# Substitutions in a nanobody designed against YlxQ

The starting design was a 118-residue nanobody (VHH) that the modelling could not place with confidence on its target, the putative ribosomal protein YlxQ from Clostridiaceae. Every structure, gain, loss and neutral result described here was computed, not measured.

Target sequence: MVDKFLQFMGLIKRAGKLLEGYNKCEEAIRRNRVHFVIMSQDVSKNTWEKFLNYNDKYKVPVVKTIYTGEEIGNAIGSSEIKVVGVTDKNMGKALMNLLKKNEKL

Starting design: EVQLVESGGGLVQPGGSLTLSCAASGSFFDLLVWAWYRQAPGKKRELVAGITLAGRTIYMDSVKGRFTISRDNAKNSVYLQMNSLRAEDTAVYYCAARLMGPSRDYYWGQGTLVTVSS

Here is the predicted structure of the unmutated complex.
Amino acid sequence: MVDKFLQFMGLIKRAGKLLEGYNKCEEAIRRNRVHFVIMSQDVSKNTWEKFLNYNDKYKVPVVKTIYTGEEIGNAIGSSEIKVVGVTDKNMGKALMNLLKKNEKL
Amino acid sequence: EVQLVESGGGLVQPGGSLTLSCAASGSFFDLLVWAWYRQAPGKKRELVAGITLAGRTIYMDSVKGRFTISRDNAKNSVYLQMNSLRAEDTAVYYCAARLMGPSRDYYWGQGTLVTVSS
């Protein structure tokens, strides 16, 4: 089965619009370069809460997904990654919309 | 944290209408999955209506065609339009929300009473 969310994340990386890892995302958020932050299911509570604060402060969308850090890393041809950021506004919106379509009550 | 405040409840005659509102605080409104629940005395709390992030709606069978859930992200609000009210709709109505994703933590309002009586 093809996972459209993970496939599109790989496309975003190949387009040069994906930031990989906590430190790169944190730095880019402070410089207003990030339009969407995605976190793995298994991200630590402290990291999750810290990026929720950045959502409030910098008005950047931040979501925790059902994917593990291993699944995210595999999708982008990398090792385990628990935090990624999208630097292109339209690609960030499209990726967000794929998550929204799959969300159930 | 997200805080939810319901309003719009009251006493209404059978066949009447009410609009329930739920106002949310916080910066996460468009990342929330919303529902309305109700609980009549001595009964279990039951799902009345829900609305997904994509705007898809679900309704319990007994309210289909009479109730409409909607969301307004600009006002941080969710609504339940209740038409053709019946005595069986009498209950405390609760607004409920959760963040999208694997989290199971729900935010609940305090409830608003709807009484349908002649």

Residues are numbered sequentially along each chain, not by an antibody scheme. Each design made one substitution in the best design so far, called the reference, and was compared with it.

## M to Y at position 100

Changing M to Y at position 100, in the binder's CDR3 loop, was expected to give a weaker binder than the starting design. A flexible side chain became a bulky aromatic one, but neither design had a reliable pose from which to explain the loss.

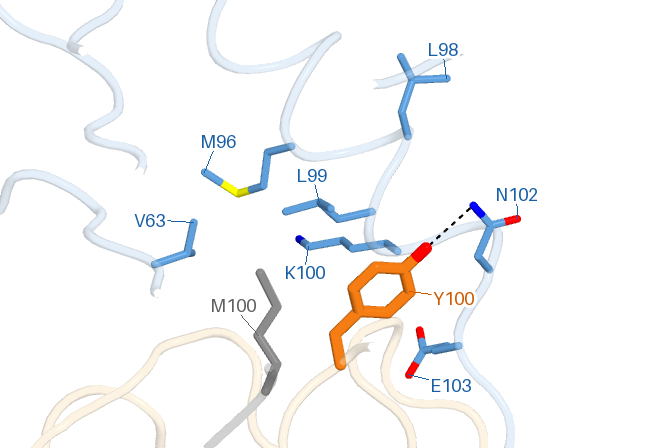
M to Y at position 100, with the old side chain in gray, the new one in orange and target residues, including V63, L99, K100 and E103, in blue. Dashes in these pictures mark polar contacts in a single prediction; the text follows the consensus of the predictions, so the two can differ.

## D to V at position 30

The design with D to V at position 30, in CDR1, was also expected to be a weaker binder. It exchanged a negative charge for a small hydrophobic group. Its placement remained uncertain, so no particular contact could be held responsible.

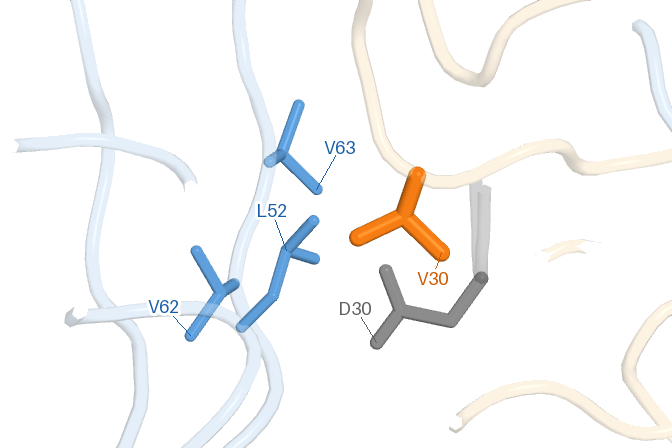
D to V at position 30, with the old binder laid onto the new pose near target L52, V62 and V63.

## F to V at position 28

A weaker binder was predicted for F to V at position 28, in CDR1. Valine offers much less surface than an aromatic ring, although without a settled pose the cause stayed open.

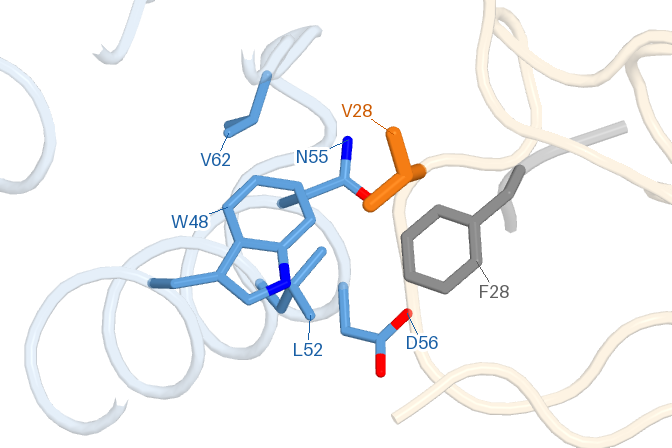
F to V at position 28, with target W48, L52, N55, D56 and V62.

## V to R at position 33

V to R at position 33, in CDR1, was expected to weaken binding. The long, positively charged side chain left the binder's position unresolved, and there were no dependable contacts to interpret. The starting design remained the reference.

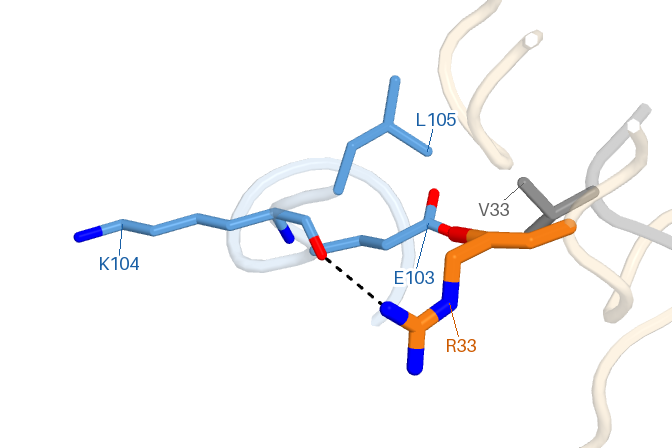
V to R at position 33, with target E103, K104 and L105.

## S to D at position 103

With S to D at position 103, in CDR3, the design was expected to be a much stronger binder, and it became the reference. The nanobody now took a well-defined pose, in which its D103 lay against target K64 and formed a salt bridge with it. Serine cannot supply that complementary charge, which plausibly helped fix the loop in place.

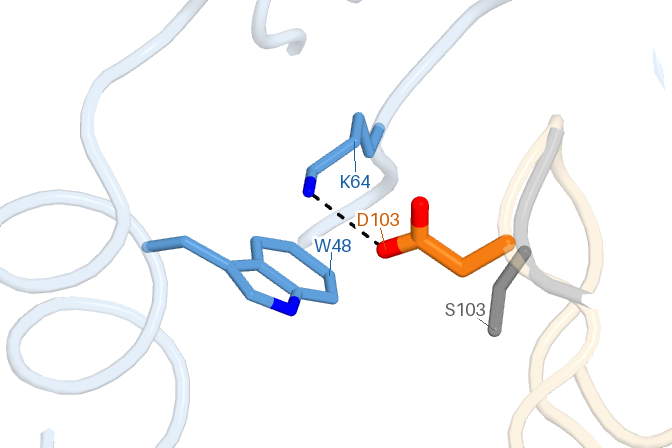
S to D at position 103, with target W48 and K64.

## G to M at position 101

G to M at position 101, in CDR3, was predicted to make a much weaker binder and was not kept. Binder G101 had made a backbone hydrogen bond to target E103, whereas the methionine design could no longer be placed reliably. This close approach may have required glycine's small size or backbone freedom.

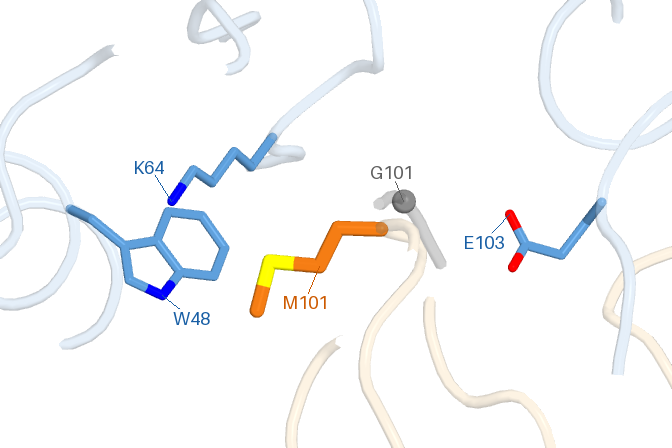
G to M at position 101, with target W48, K64 and E103.

## L to W at position 99

A stronger binder was expected from L to W at position 99, in CDR3, and the substitution was carried forward. Both side chains rested against W48 and L52 on a target helix, but the broad indole ring probably covered this hydrophobic patch more fully. The gain came despite the loss of contact between binder V33 and target L105.

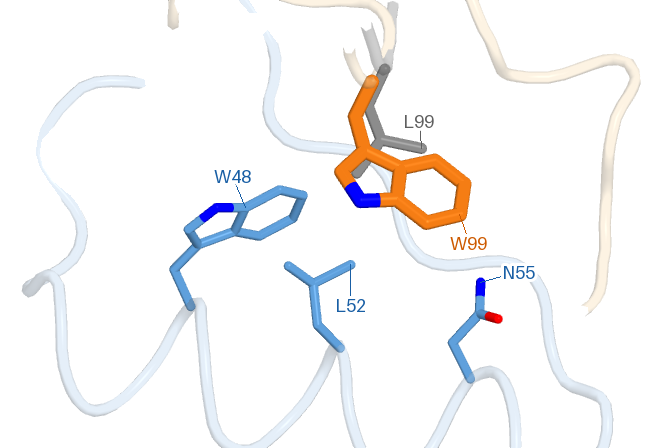
L to W at position 99, with target W48, L52 and N55.

## F to N at position 28

The design carrying F to N at position 28 was expected to be a weaker binder, leaving the reference unchanged. Binder F28 had touched target N55, K59, V60 and P61, of which the smaller, polar asparagine kept only N55. Binder L53 also lost contact with target E103. The reduced packing was a likely cause.

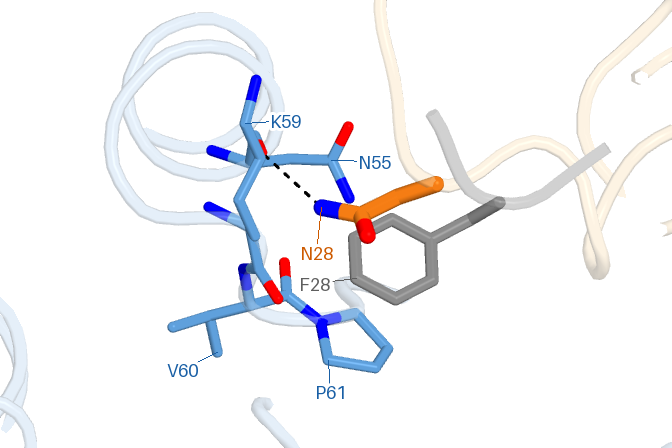
F to N at position 28, with target N55, K59, V60 and P61.

## F to I at position 28

F to I at position 28 was expected to give a much weaker binder and was set aside. Of the ring's target partners, isoleucine reached only K59. Binder S27 also lost its hydrogen bonds to target D56 and K59, and binder M100 parted from target K100. Hydrophobicity alone was apparently insufficient, and the branched side chain may have displaced its neighbours.

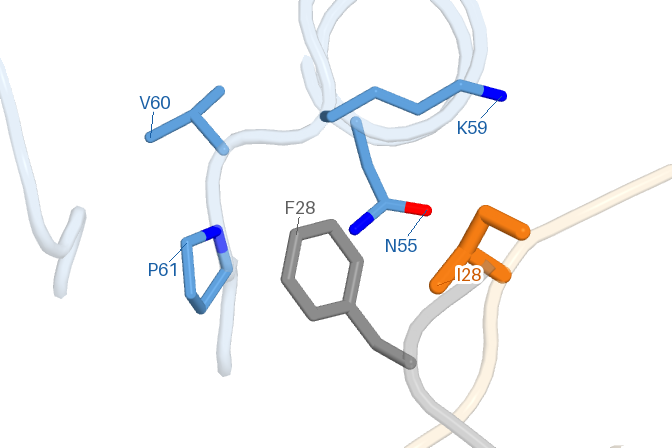
F to I at position 28, with target N55, K59, V60 and P61.

## G to Y at position 101

A much weaker binder was predicted for G to Y at position 101, so glycine stayed. As with methionine, the pose that had held the backbone hydrogen bond to target E103 gave way to an uncertain one. Together, the results suggested little tolerance for a large side chain here.

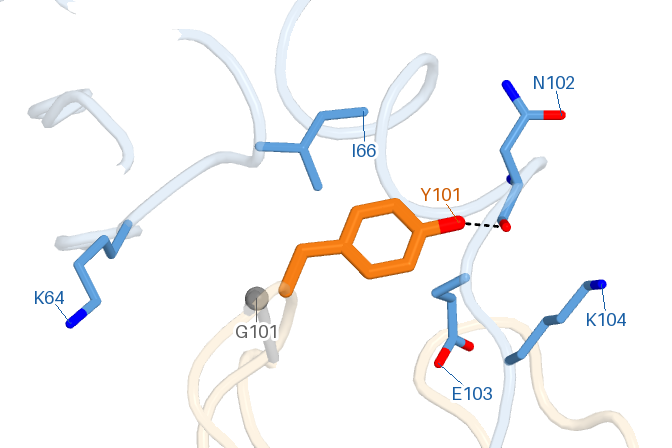
G to Y at position 101, with target K64, I66, N102, E103 and K104.

## W to F at position 99

After W to F at position 99, the design was expected to be a weaker binder, and tryptophan was retained. Phenylalanine still met target W48 and L52, and binder P102 gained contact with target I66. However, binder S27 lost its hydrogen bond to target K59, and binder F28 drew away from target K59 and V60. Like leucine, phenylalanine may have been too small to make full use of the patch.

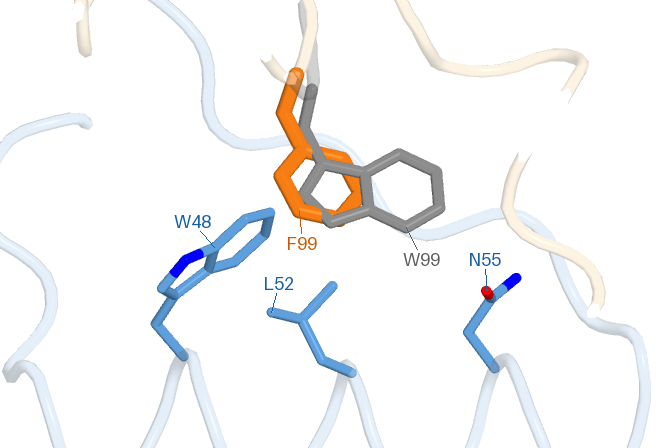
W to F at position 99, with target W48, L52 and N55.

## M to L at position 100

M to L at position 100 was expected to produce a much weaker binder and was not adopted. Methionine had lain against target V63, L99, K100 and E103, and leucine kept all but K100. The longer, unbranched chain may have fitted better, in keeping with the earlier tyrosine result, but this modest contact change did not fully explain so large a loss.

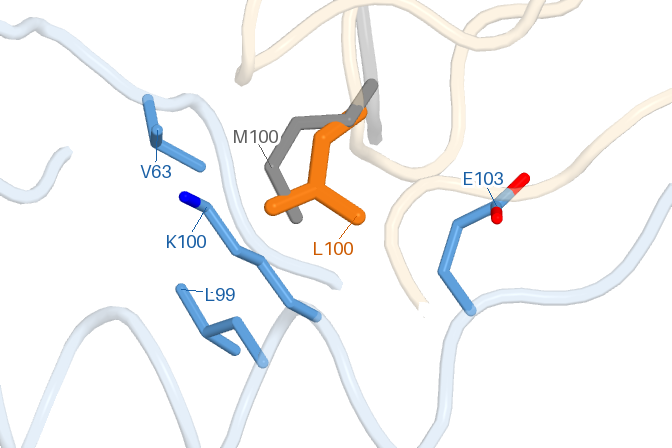
M to L at position 100, with target V63, L99, K100 and E103.

## L to P at position 53

The design with L to P at position 53, in CDR2, was expected to be a stronger binder and became the reference. Proline touched target K100 and E103 just as leucine had, so the contacts did not account for the gain. Its ring restricts the backbone and may have steadied the loop in a suitable shape.

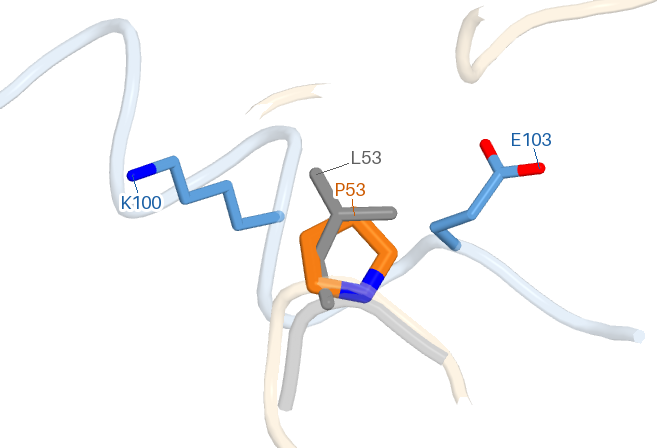
L to P at position 53, with target K100 and E103.

## F to N at position 28, alongside binder P53

Made in the new reference, F to N at position 28 was expected to leave binding about the same, and it was not carried forward. Asparagine gave up the ring's contacts with target K59 and V60, and binder S27 lost its hydrogen bond to target D56. This time, though, N28 touched both target N55 and P61 and hydrogen-bonded to N55. That may have offset the losses, suggesting that the cost of this substitution depended on the rest of the binder.

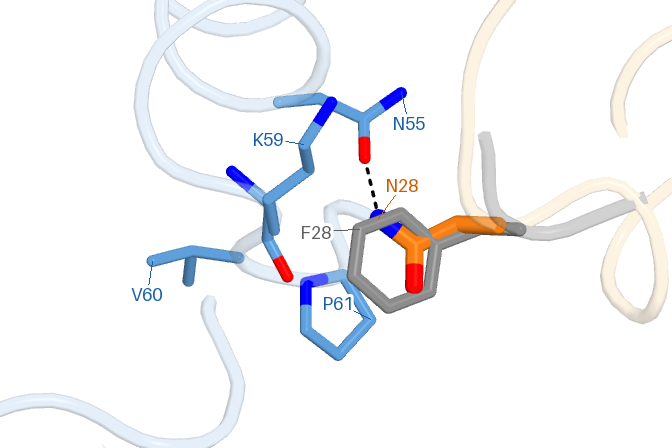
F to N at position 28, with target N55, K59, V60 and P61.

## D to S at position 30

A binder of similar strength was expected from D to S at position 30, and the reference stood. Aspartate had leaned on target K100 and formed a salt bridge with it, while serine made a hydrogen bond to the same lysine. A polar partner seemed sufficient, consistent with the earlier loss on introducing valine, although that design had lacked a reliable pose.

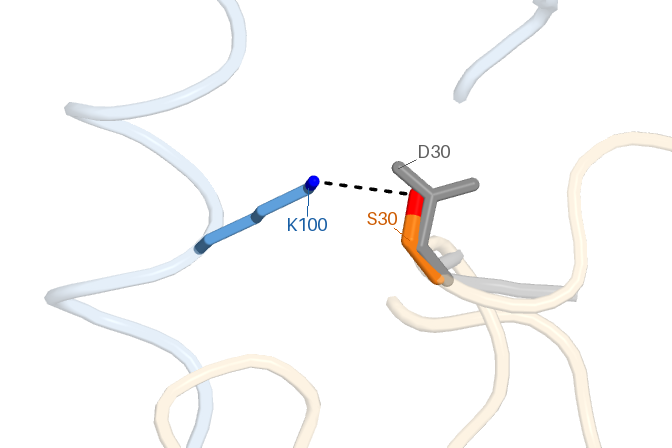
D to S at position 30, with target K100.

## W to F at position 34

W to F at position 34, in CDR1, was expected to yield a stronger binder and was kept. Neither ring made a persistent contact with the target, but binder T52 gained one with target E103. The benefit was probably indirect, perhaps through repacking within the nanobody that adjusted CDR2.

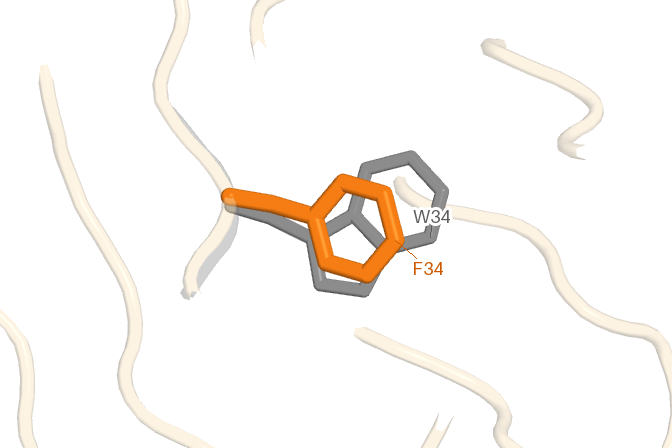
W to F at position 34, with no target residue close enough to be drawn.

## The final design

The best design combined S to D at position 103, L to W at position 99, L to P at position 53 and W to F at position 34. It was expected to be a much stronger binder than the starting design, and its interface was modelled with confidence.

Final design: EVQLVESGGGLVQPGGSLTLSCAASGSFFDLLVFAWYRQAPGKKRELVAGITPAGRTIYMDSVKGRFTISRDNAKNSVYLQMNSLRAEDTAVYYCAARWMGPDRDYYWGQGTLVTVSS

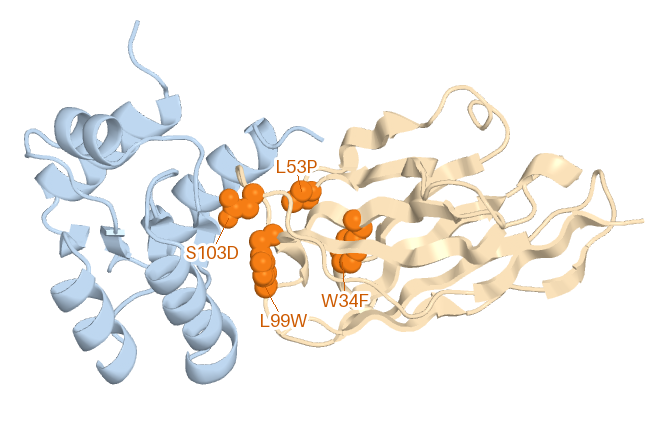
The whole final complex, with the target in pale blue, the binder in pale orange and the side chains that differ from the start as orange spheres.

## What the predictions favored against YlxQ

In the binder's CDR3, the predictions favored an acidic residue at position 103 facing target K64, tryptophan at 99 over target W48 and L52, and methionine at 100 against target V63, L99, K100 and E103. Glycine was preferred at 101, with its backbone hydrogen-bonded to target E103. Binder R98 formed a salt bridge with that same glutamate, and binder P102 met target Q41, K64 and T65, though neither was varied.

In CDR1, phenylalanine at position 28 was the most dependable partner for target N55 and the K59 to P61 loop, with asparagine matching it in only one setting. Position 30 accepted either aspartate or serine as a polar partner for target K100. Proline at 53 and phenylalanine at 34 were favored, possibly for shaping the binder itself. Untested binder positions completed the interface: S27 and R56 supplied hydrogen bonds, while L31, T52 and I58 added packing.

The predictions disfavored bulky residues at binder position 101, leucine or tyrosine at 100, valine or isoleucine at 28, and the smaller hydrophobic residues tried at 99. Valine at 30 and arginine at 33 also fared worse, although both were tried only while the pose was uncertain.